The target is a DUF1330 domain-containing protein from Actinomycetes.

Target sequence: MHYVIFTRTDQTPDAELGHYLANVGATLDPFYGRLLTFGEPERLEGETRYTRTALLEFPTEDDARAWYRSPAYQELVHWRTQALGHSVDINLLTGAAA

Starting minibinder sequence: QSEEEVLAITKKALDRVLEENPQFEISENKATFIIIHIMEGVRYLRQNGAAGAFTEDELYVAIKDILEEPAAQ

A model of the two together, with the target as the first chain:
């Protein structure tokens, strides 16, 4: 499995992301993506405070990349960027070998 | 009213919306993010002074309103 990790440090209330939240889930479906977790992470160690972390799971790296670049998701990226600016990191990771 | 209680009521409200409105054929992914959207709205209202318990009927209306909004152009 392959994973996309979304992290952010800004204080924007998620209520101001309503359009993005209402529509982002459907963009995952053609690429077999699913949300594993979303929330304010509890900091166990370190100095950086992350306000939200989301973890997405995809069957392949190509599915994750195709999702990120899809027209449907990219329209929502515009909305998300208006609300959050550049306080967001989105990274693609390969799952550990079994 | 704890967040765990509100989450449970939100899930019930979503189930009821979908049962009563079969025209809303939504995926598990969309359902998950609608619940997230509702819960973030609840947190926002409480941070801004809302008092009292959120009821299943109020959450039903909120979810239905979200599902009736057109997608972005």
């Amino acid at each position: 499995m392959h994973y996309v990790i979304f992290t952010r440090t800004d204080q924007t209330p998620d209520a101001e992301l309503g359009h993005y939240l209402a529509n982002v889930g459907a963009t995952l479906d053609p690429f077999y993506g699913r949300l594993l977790t979303f929330g304010e992470p509890e900091r166990l160690e370190g100095e950086t405070r992350y306000t939200r972390t989301a973890l997405l799971e995809f069957p392949t790296e190509d599915d994750a990349r195709a999702w990120y670049r899809s027209p449907a998701y990219q329209e929502l990226v515009h909305w998300r960027t208006q609300a959050l600016g550049h306080s967001v990191d989105i990274n693609l990771l390969t799952g550990a070998a079994a | 009213q704890s967040e765990e209680e509100v989450l449970a009521i939100t899930k019930k409200a979503l189930d009821r919306v979908l049962e009563e409105n079969p025209q809303f054929e939504i995926s598990e992914n969309k359902a998950t993010f609608i619940i997230i959207h509702i819960m973030e709205g609840v947190r926002y209202l409480r941070q801004n002074g809302a008092a009292g318990a959120f009821t299943e009927d109020e959450l039903y209306v909120a979810i239905k309103d979200i599902l009736e909004e057109p997608a972005a152009q």

All structures and outcomes described here are model predictions, not experimental measurements.

The first candidate, H37F/E40D, ranks worse than the starting sequence. Both mutations lie in the binder's second helix. F37 keeps the histidine's packing against target G18 and L21 and adds A15. Aspartate, however, is one methylene shorter than glutamate, and D40 loses the salt bridge to target R52 while staying near the like charge of target D14. Keeping a repulsion and giving up an attraction is a likely cost, though the two mutations are not tested separately.

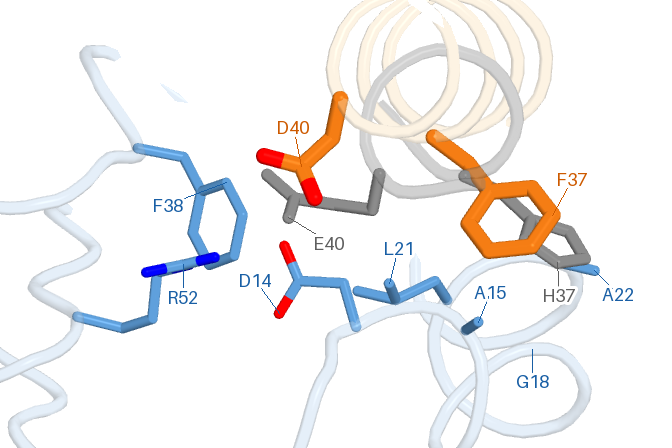
H37F/E40D near target D14, G18, L21 and R52, with old side chains in gray, new ones in orange and target residues in blue. Dashes in these pictures mark polar contacts in a single prediction; the description keeps to bonds found in a majority of the models.

K30Q/Y44K is predicted to be harmless, ranking about level with the parent sequence, which stays in place. In the second helix, K30 only grazes the target, whereas Q30 rests against target A26. Farther along, replacing tyrosine with lysine keeps the contact with target A15 but loses P13. A small gain may offset a small loss, or neither may matter much.

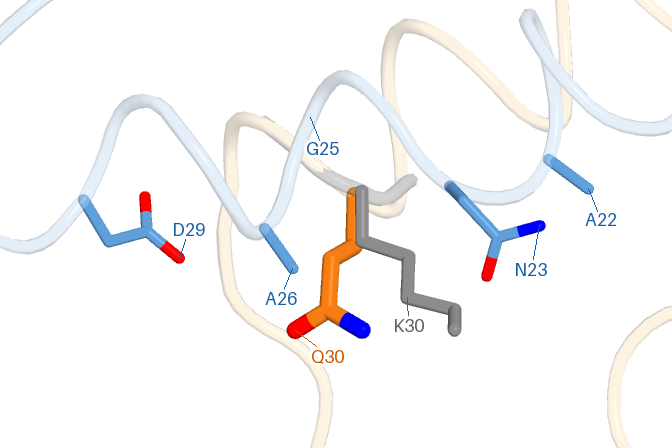
K30Q beside target A22, N23, G25 and A26.

M39E/P70V ranks better and becomes the parent sequence. Position 39, in the second helix, makes no lasting contact with the target as either methionine or glutamate. In the third helix, V70 packs against target A22, which proline did not. Valine offers a compact nonpolar surface and restores the backbone NH that proline lacks. The new contact is the visible explanation, but an indirect contribution from E39 cannot be excluded.

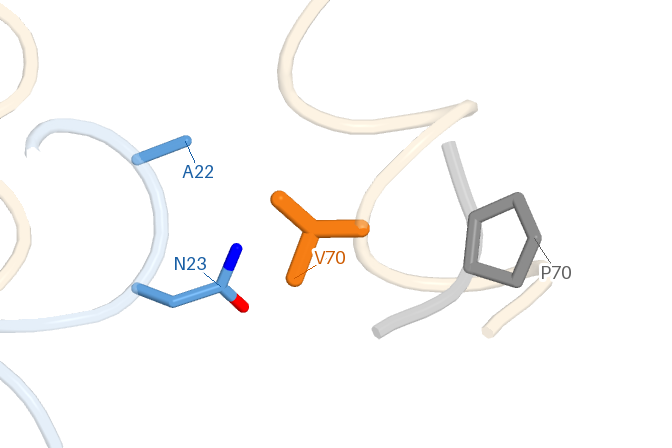
P70V beside target A22 and N23.

F33H is predicted to impair binding severely. From the second helix, F33 lies against a nonpolar patch that includes target V24, G25, L28 and L35. With histidine there, the model finds no reliable binding arrangement. The smaller, polar ring probably suits this patch poorly, since burying its nitrogens is costly without hydrogen-bond partners.

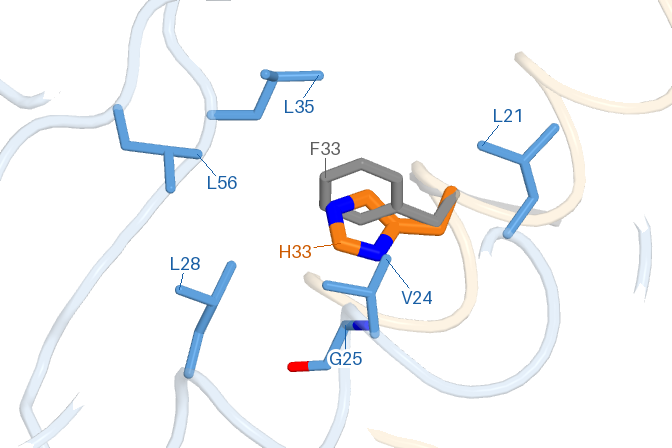
F33H laid onto the parent's pose, with target L21, V24, L28 and L35.

With K30S, the design ranks better, and the mutation is carried forward. The lysine only brushed target A22 and G25, while serine forms a hydrogen bond to the backbone of target A26. The gain may come from that bond, from removing a long, charged side chain that does little at the interface, or from both.

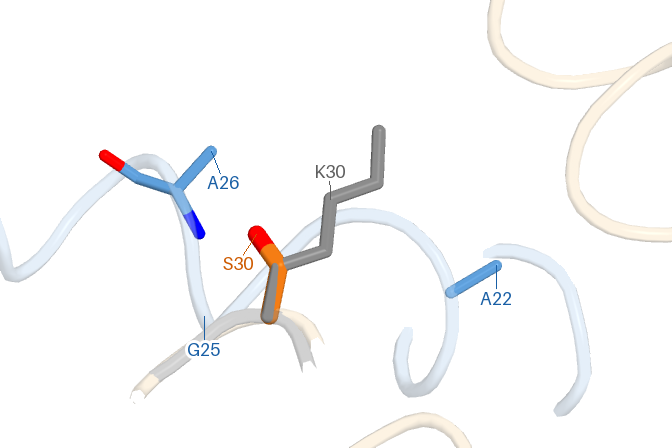
K30S beside target A22, G25 and A26.

N29T/S30R ranks far worse than the parent sequence, and the complex can no longer be modelled with confidence. Binder N29, in the second helix, normally packs against target G25 and L28 and hydrogen-bonds to both target D29 and the backbone of target G33. Threonine is probably too short to span these partners, while arginine puts a long cation back at position 30. Either change could be responsible.

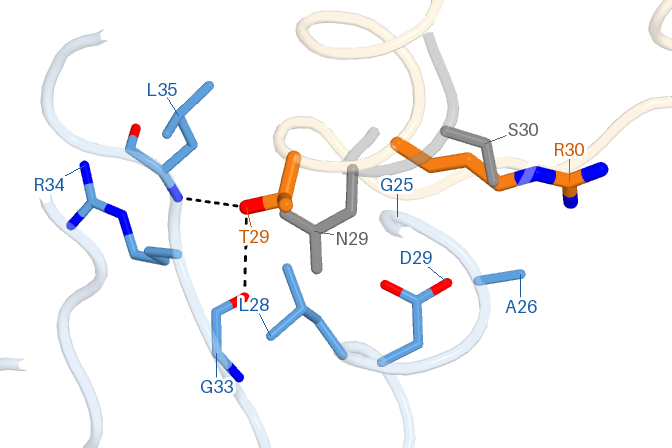
N29T/S30R near target A26, L28, D29 and G33.

The single mutation V70F is predicted to be very harmful. Valine sits against target A22, but the phenylalanine candidate has no dependable docked structure. The ring may be too large for the space between the binder's third helix and the target helix. A contact made by a small nonpolar residue does not necessarily improve with a larger one.

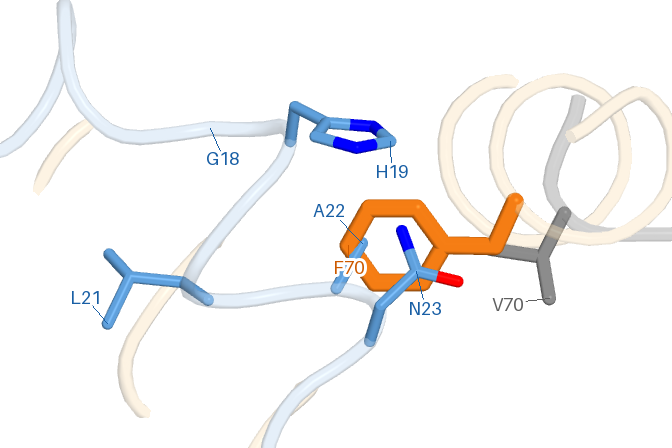
V70F laid onto the parent's pose, with target H19, A22 and N23.

V6A/E40R also ranks much worse. Position 6, in the first helix, has no steady target contact before or after. At position 40, the charge reversal exchanges partners: arginine forms a salt bridge with target D14 and a hydrogen bond to the backbone of target F38, but now faces the positive charge of target R52. Binder Y44 also loses its contact with target A15. The result suggests that pairing with D14 does not replace pairing with R52, although V6A could also weaken the binder's own packing.

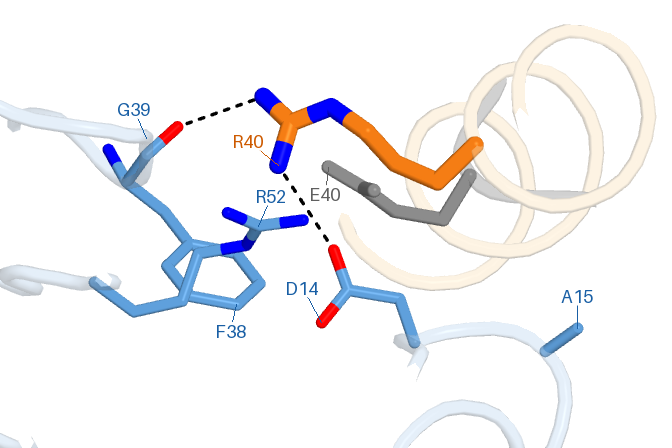
E40R among target D14, F38 and R52.

A large drop in rank follows I36F/V70N. In the second helix, I36 packs against F38 on a target strand. Phenylalanine reaches target T37 as well, and N70 adds a hydrogen bond to target N23. The binder shifts, however. Its N29 and S30 gain hydrogen bonds to the target backbone, while F33 loses target L28, H37 loses G18, and E40 no longer packs against D14. The larger ring may push the helix out of place, in which case the new bonds are poor compensation.

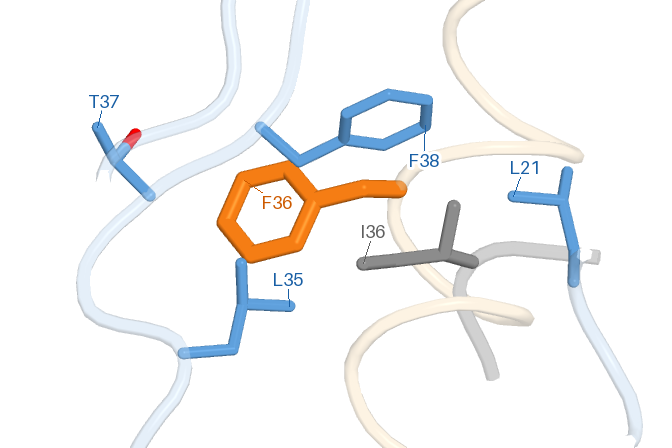
I36F near target L35, T37 and F38.

N29T/F33Y is predicted to impair binding greatly. T29 makes only glancing contacts and loses both of the asparagine's hydrogen bonds, to target D29 and G33. Y33 keeps most of the phenylalanine's packing but loses target L28, and it brings a hydroxyl to a nonpolar patch. Binder E40 also slips off target F38. Both candidates containing N29T fare badly, which points to the value of asparagine without isolating it.

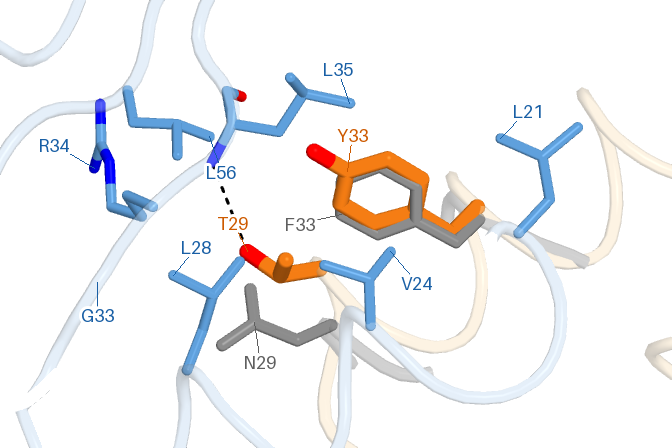
N29T/F33Y near target L21, V24, L28, G33 and L35.

The candidate F33I/E40Q ranks far below the parent sequence and yields no trustworthy complex. Isoleucine is nonpolar, but its branched shape probably cannot cover the patch from target L21 to L35 as a flat ring does. Glutamine has the length of glutamate but lacks the charge needed for a salt bridge with target R52. The two effects cannot be separated.

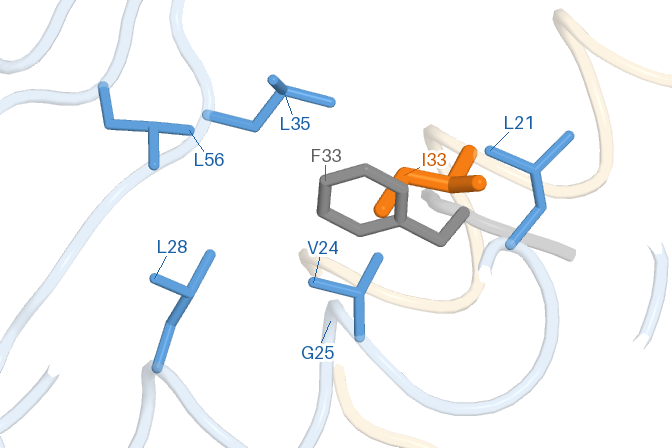
F33I among target L21, V24, L28 and L35.

S30M/V70A is predicted to be harmful. Methionine replaces the serine's hydrogen bond with packing against target A26. Alanine loses the valine's contact with target A22 and only skims N23. Taken with V70F, this suggests that position 70 needs enough bulk to reach the target but has limited room, although S30M may share the cost.

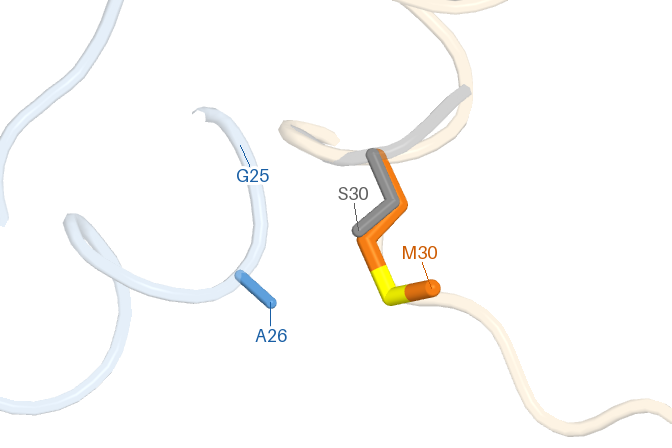
S30M beside target G25 and A26.

E40N/V70T ranks worse as well. N40 still touches target D14 and removes the charge repulsion there, but it loses both the salt bridge to target R52 and the packing against F38. Threonine resembles valine in shape, with a hydroxyl in place of one methyl, yet T70 makes only faint contact with target A22 and N23. Each mutation gives up an interaction, so both may contribute.

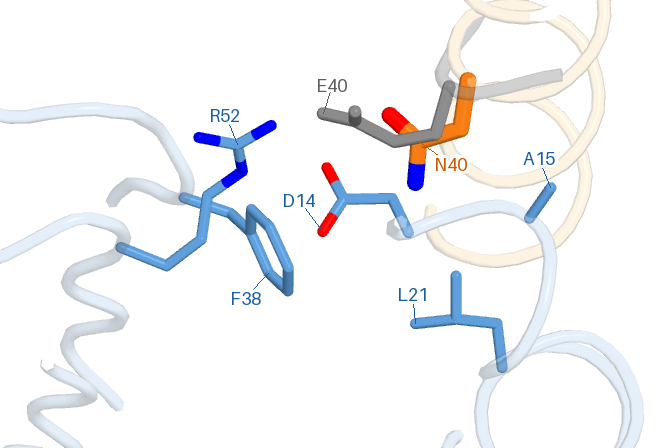
E40N near target D14, F38 and R52.

For F33L/E40R, the prediction is a severe impairment of binding, with no reliable placement of the binder. Leucine offers less surface than phenylalanine to the target's nonpolar patch, and arginine again replaces the partner of target R52 with a like charge. Because E40R appears in another very poor candidate, this result says little about leucine alone.

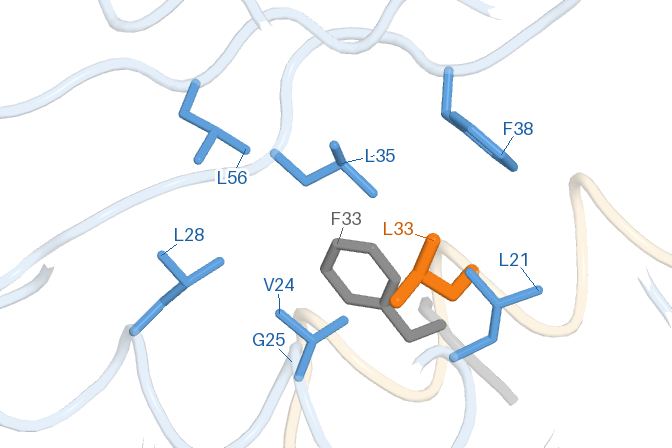
F33L among target L21, V24, L28 and L35.

N29K/H37N ranks far worse, and the model cannot settle on a bound structure. Lysine might in principle pair with target D29, but it lacks the compact amide with which asparagine bridges that residue and the backbone of target G33. At position 37, asparagine removes the ring that lay against target G18 and L21. Either loss could unseat the second helix.

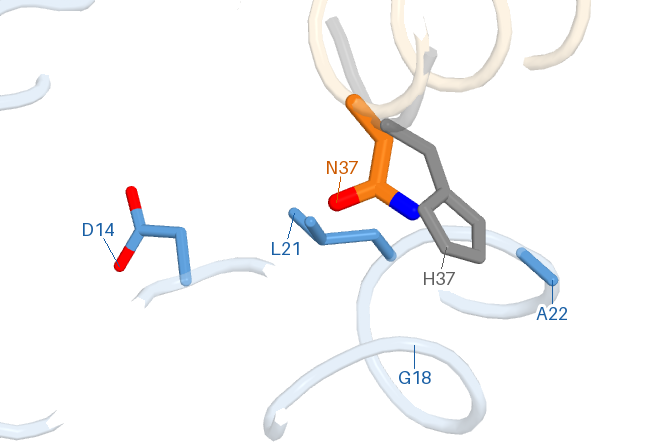
H37N laid onto the parent's pose, with target G18, L21 and A22.

S27D, on its own, is predicted to be highly harmful. Binder S27 lies in the loop before the second helix and hydrogen-bonds to target D29. With aspartate, no confident complex emerges. The likely reason is that a hydrogen-bond donor has been replaced by a negative charge next to the target's own carboxylate.

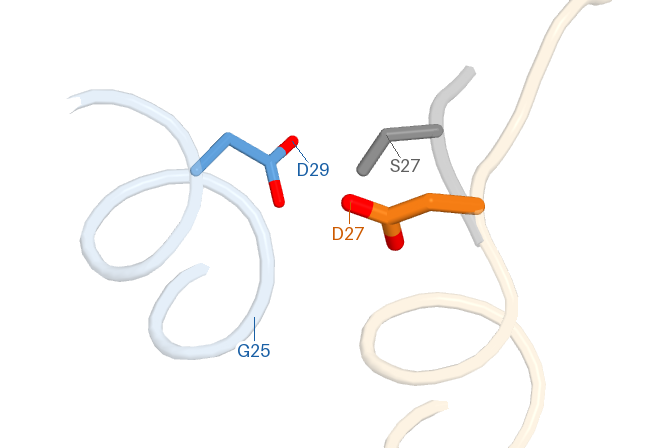
S27D beside target G25 and D29.

I36V/R43G ranks worse than the parent sequence. The smaller V36 still touches target F38. Glycine removes the like-charge pairing between binder R43 and target R52, and binder E40 now packs against R52, but binder F33 loses target L21. Relieving the repulsion brings no net gain, perhaps because glycine destabilizes the second helix or because valine fills its site less well.

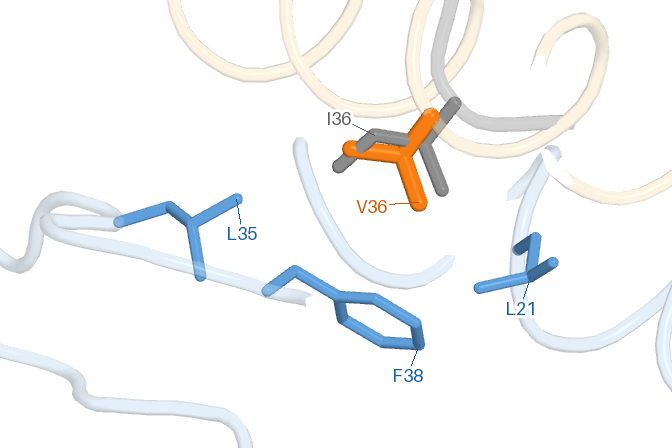
I36V near target L21, L35 and F38.

F33M/I36Y is predicted to impair binding sharply. M33 reaches target F38 but loses G25 and L28. Y36 hydrogen-bonds to target T37 and spreads over T37, F38 and G39. The binder moves, forming salt bridges from its E39 to target R52 and from its E40 to target R8, while E40 leaves target D14 and F38. As with I36F, an aromatic residue at position 36 accompanies a shifted pose and a much lower rank, despite new polar contacts.

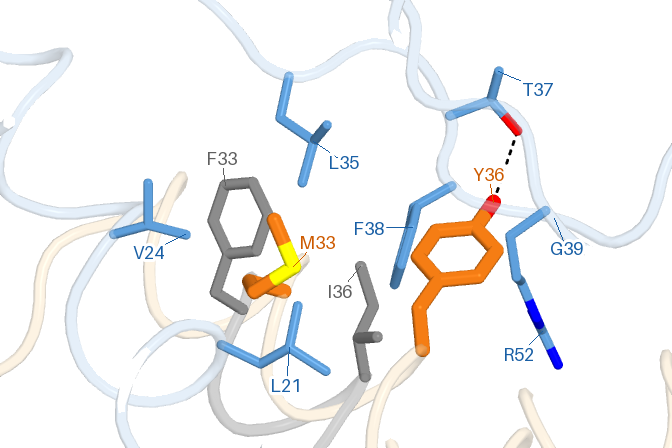
F33M/I36Y near target L21, V24, L35, T37 and F38.

S30Q/H37Y is predicted to be helpful, and both mutations are kept. Q30 trades the serine's hydrogen bond for packing against target A26, so that bond is evidently dispensable. Y37 retains target G18 and L21 and extends to A22. A broad ring suits this face of the target helix, where glycine and alanine leave room for close approach. Tyrosine is a plausible source of the gain, though it is not tested alone. The earlier poor result with F37 may therefore reflect the accompanying E40D.

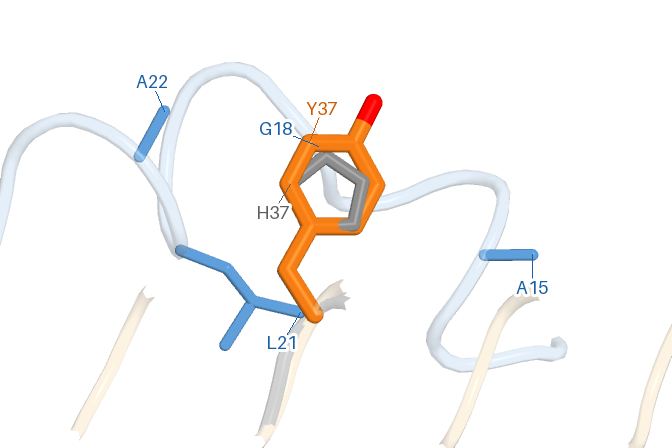
H37Y against target G18, L21 and A22.

This last candidate is the best overall. It differs from the starting sequence by K30Q/H37Y/M39E/P70V, ranks far better, and has a confidently predicted interface.

Final sequence: QSEEEVLAITKKALDRVLEENPQFEISENQATFIIIYIEEGVRYLRQNGAAGAFTEDELYVAIKDILEEVAAQ

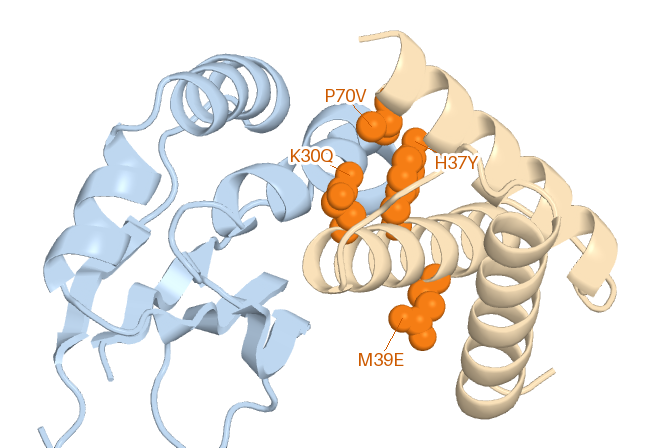
The final complex, with the target in pale blue, the binder in pale orange and side chains that differ from the start as orange spheres.

The predictions favor a binder whose second helix carries most of the interface, lying against the target's helix and neighboring strands. At its center they favor F33 on the nonpolar patch of target L21, V24, G25, L28 and L35, flanked by T32 on target L35 and the medium-sized aliphatic I36 on target F38. At one end, the neutral hydrogen-bonding residues S27 and N29 engage target D29, with N29 also reaching the backbone of G33. At the other, E40 supplies the length and negative charge to pair with target R52, and Y44 covers target P13 and A15.

Along the target helix, the preferred residues are tyrosine at binder position 37, valine at position 70 and a neutral polar residue, serine or glutamine, at position 30. The clearest changes to avoid, each very harmful by itself in the predictions, are an acid at position 27, histidine at position 33 and a bulky phenylalanine at position 70. Paired mutations also argue against any other tested replacement of N29, F33 or E40, and against aromatic residues at position 36, where added contacts come with a displaced binder.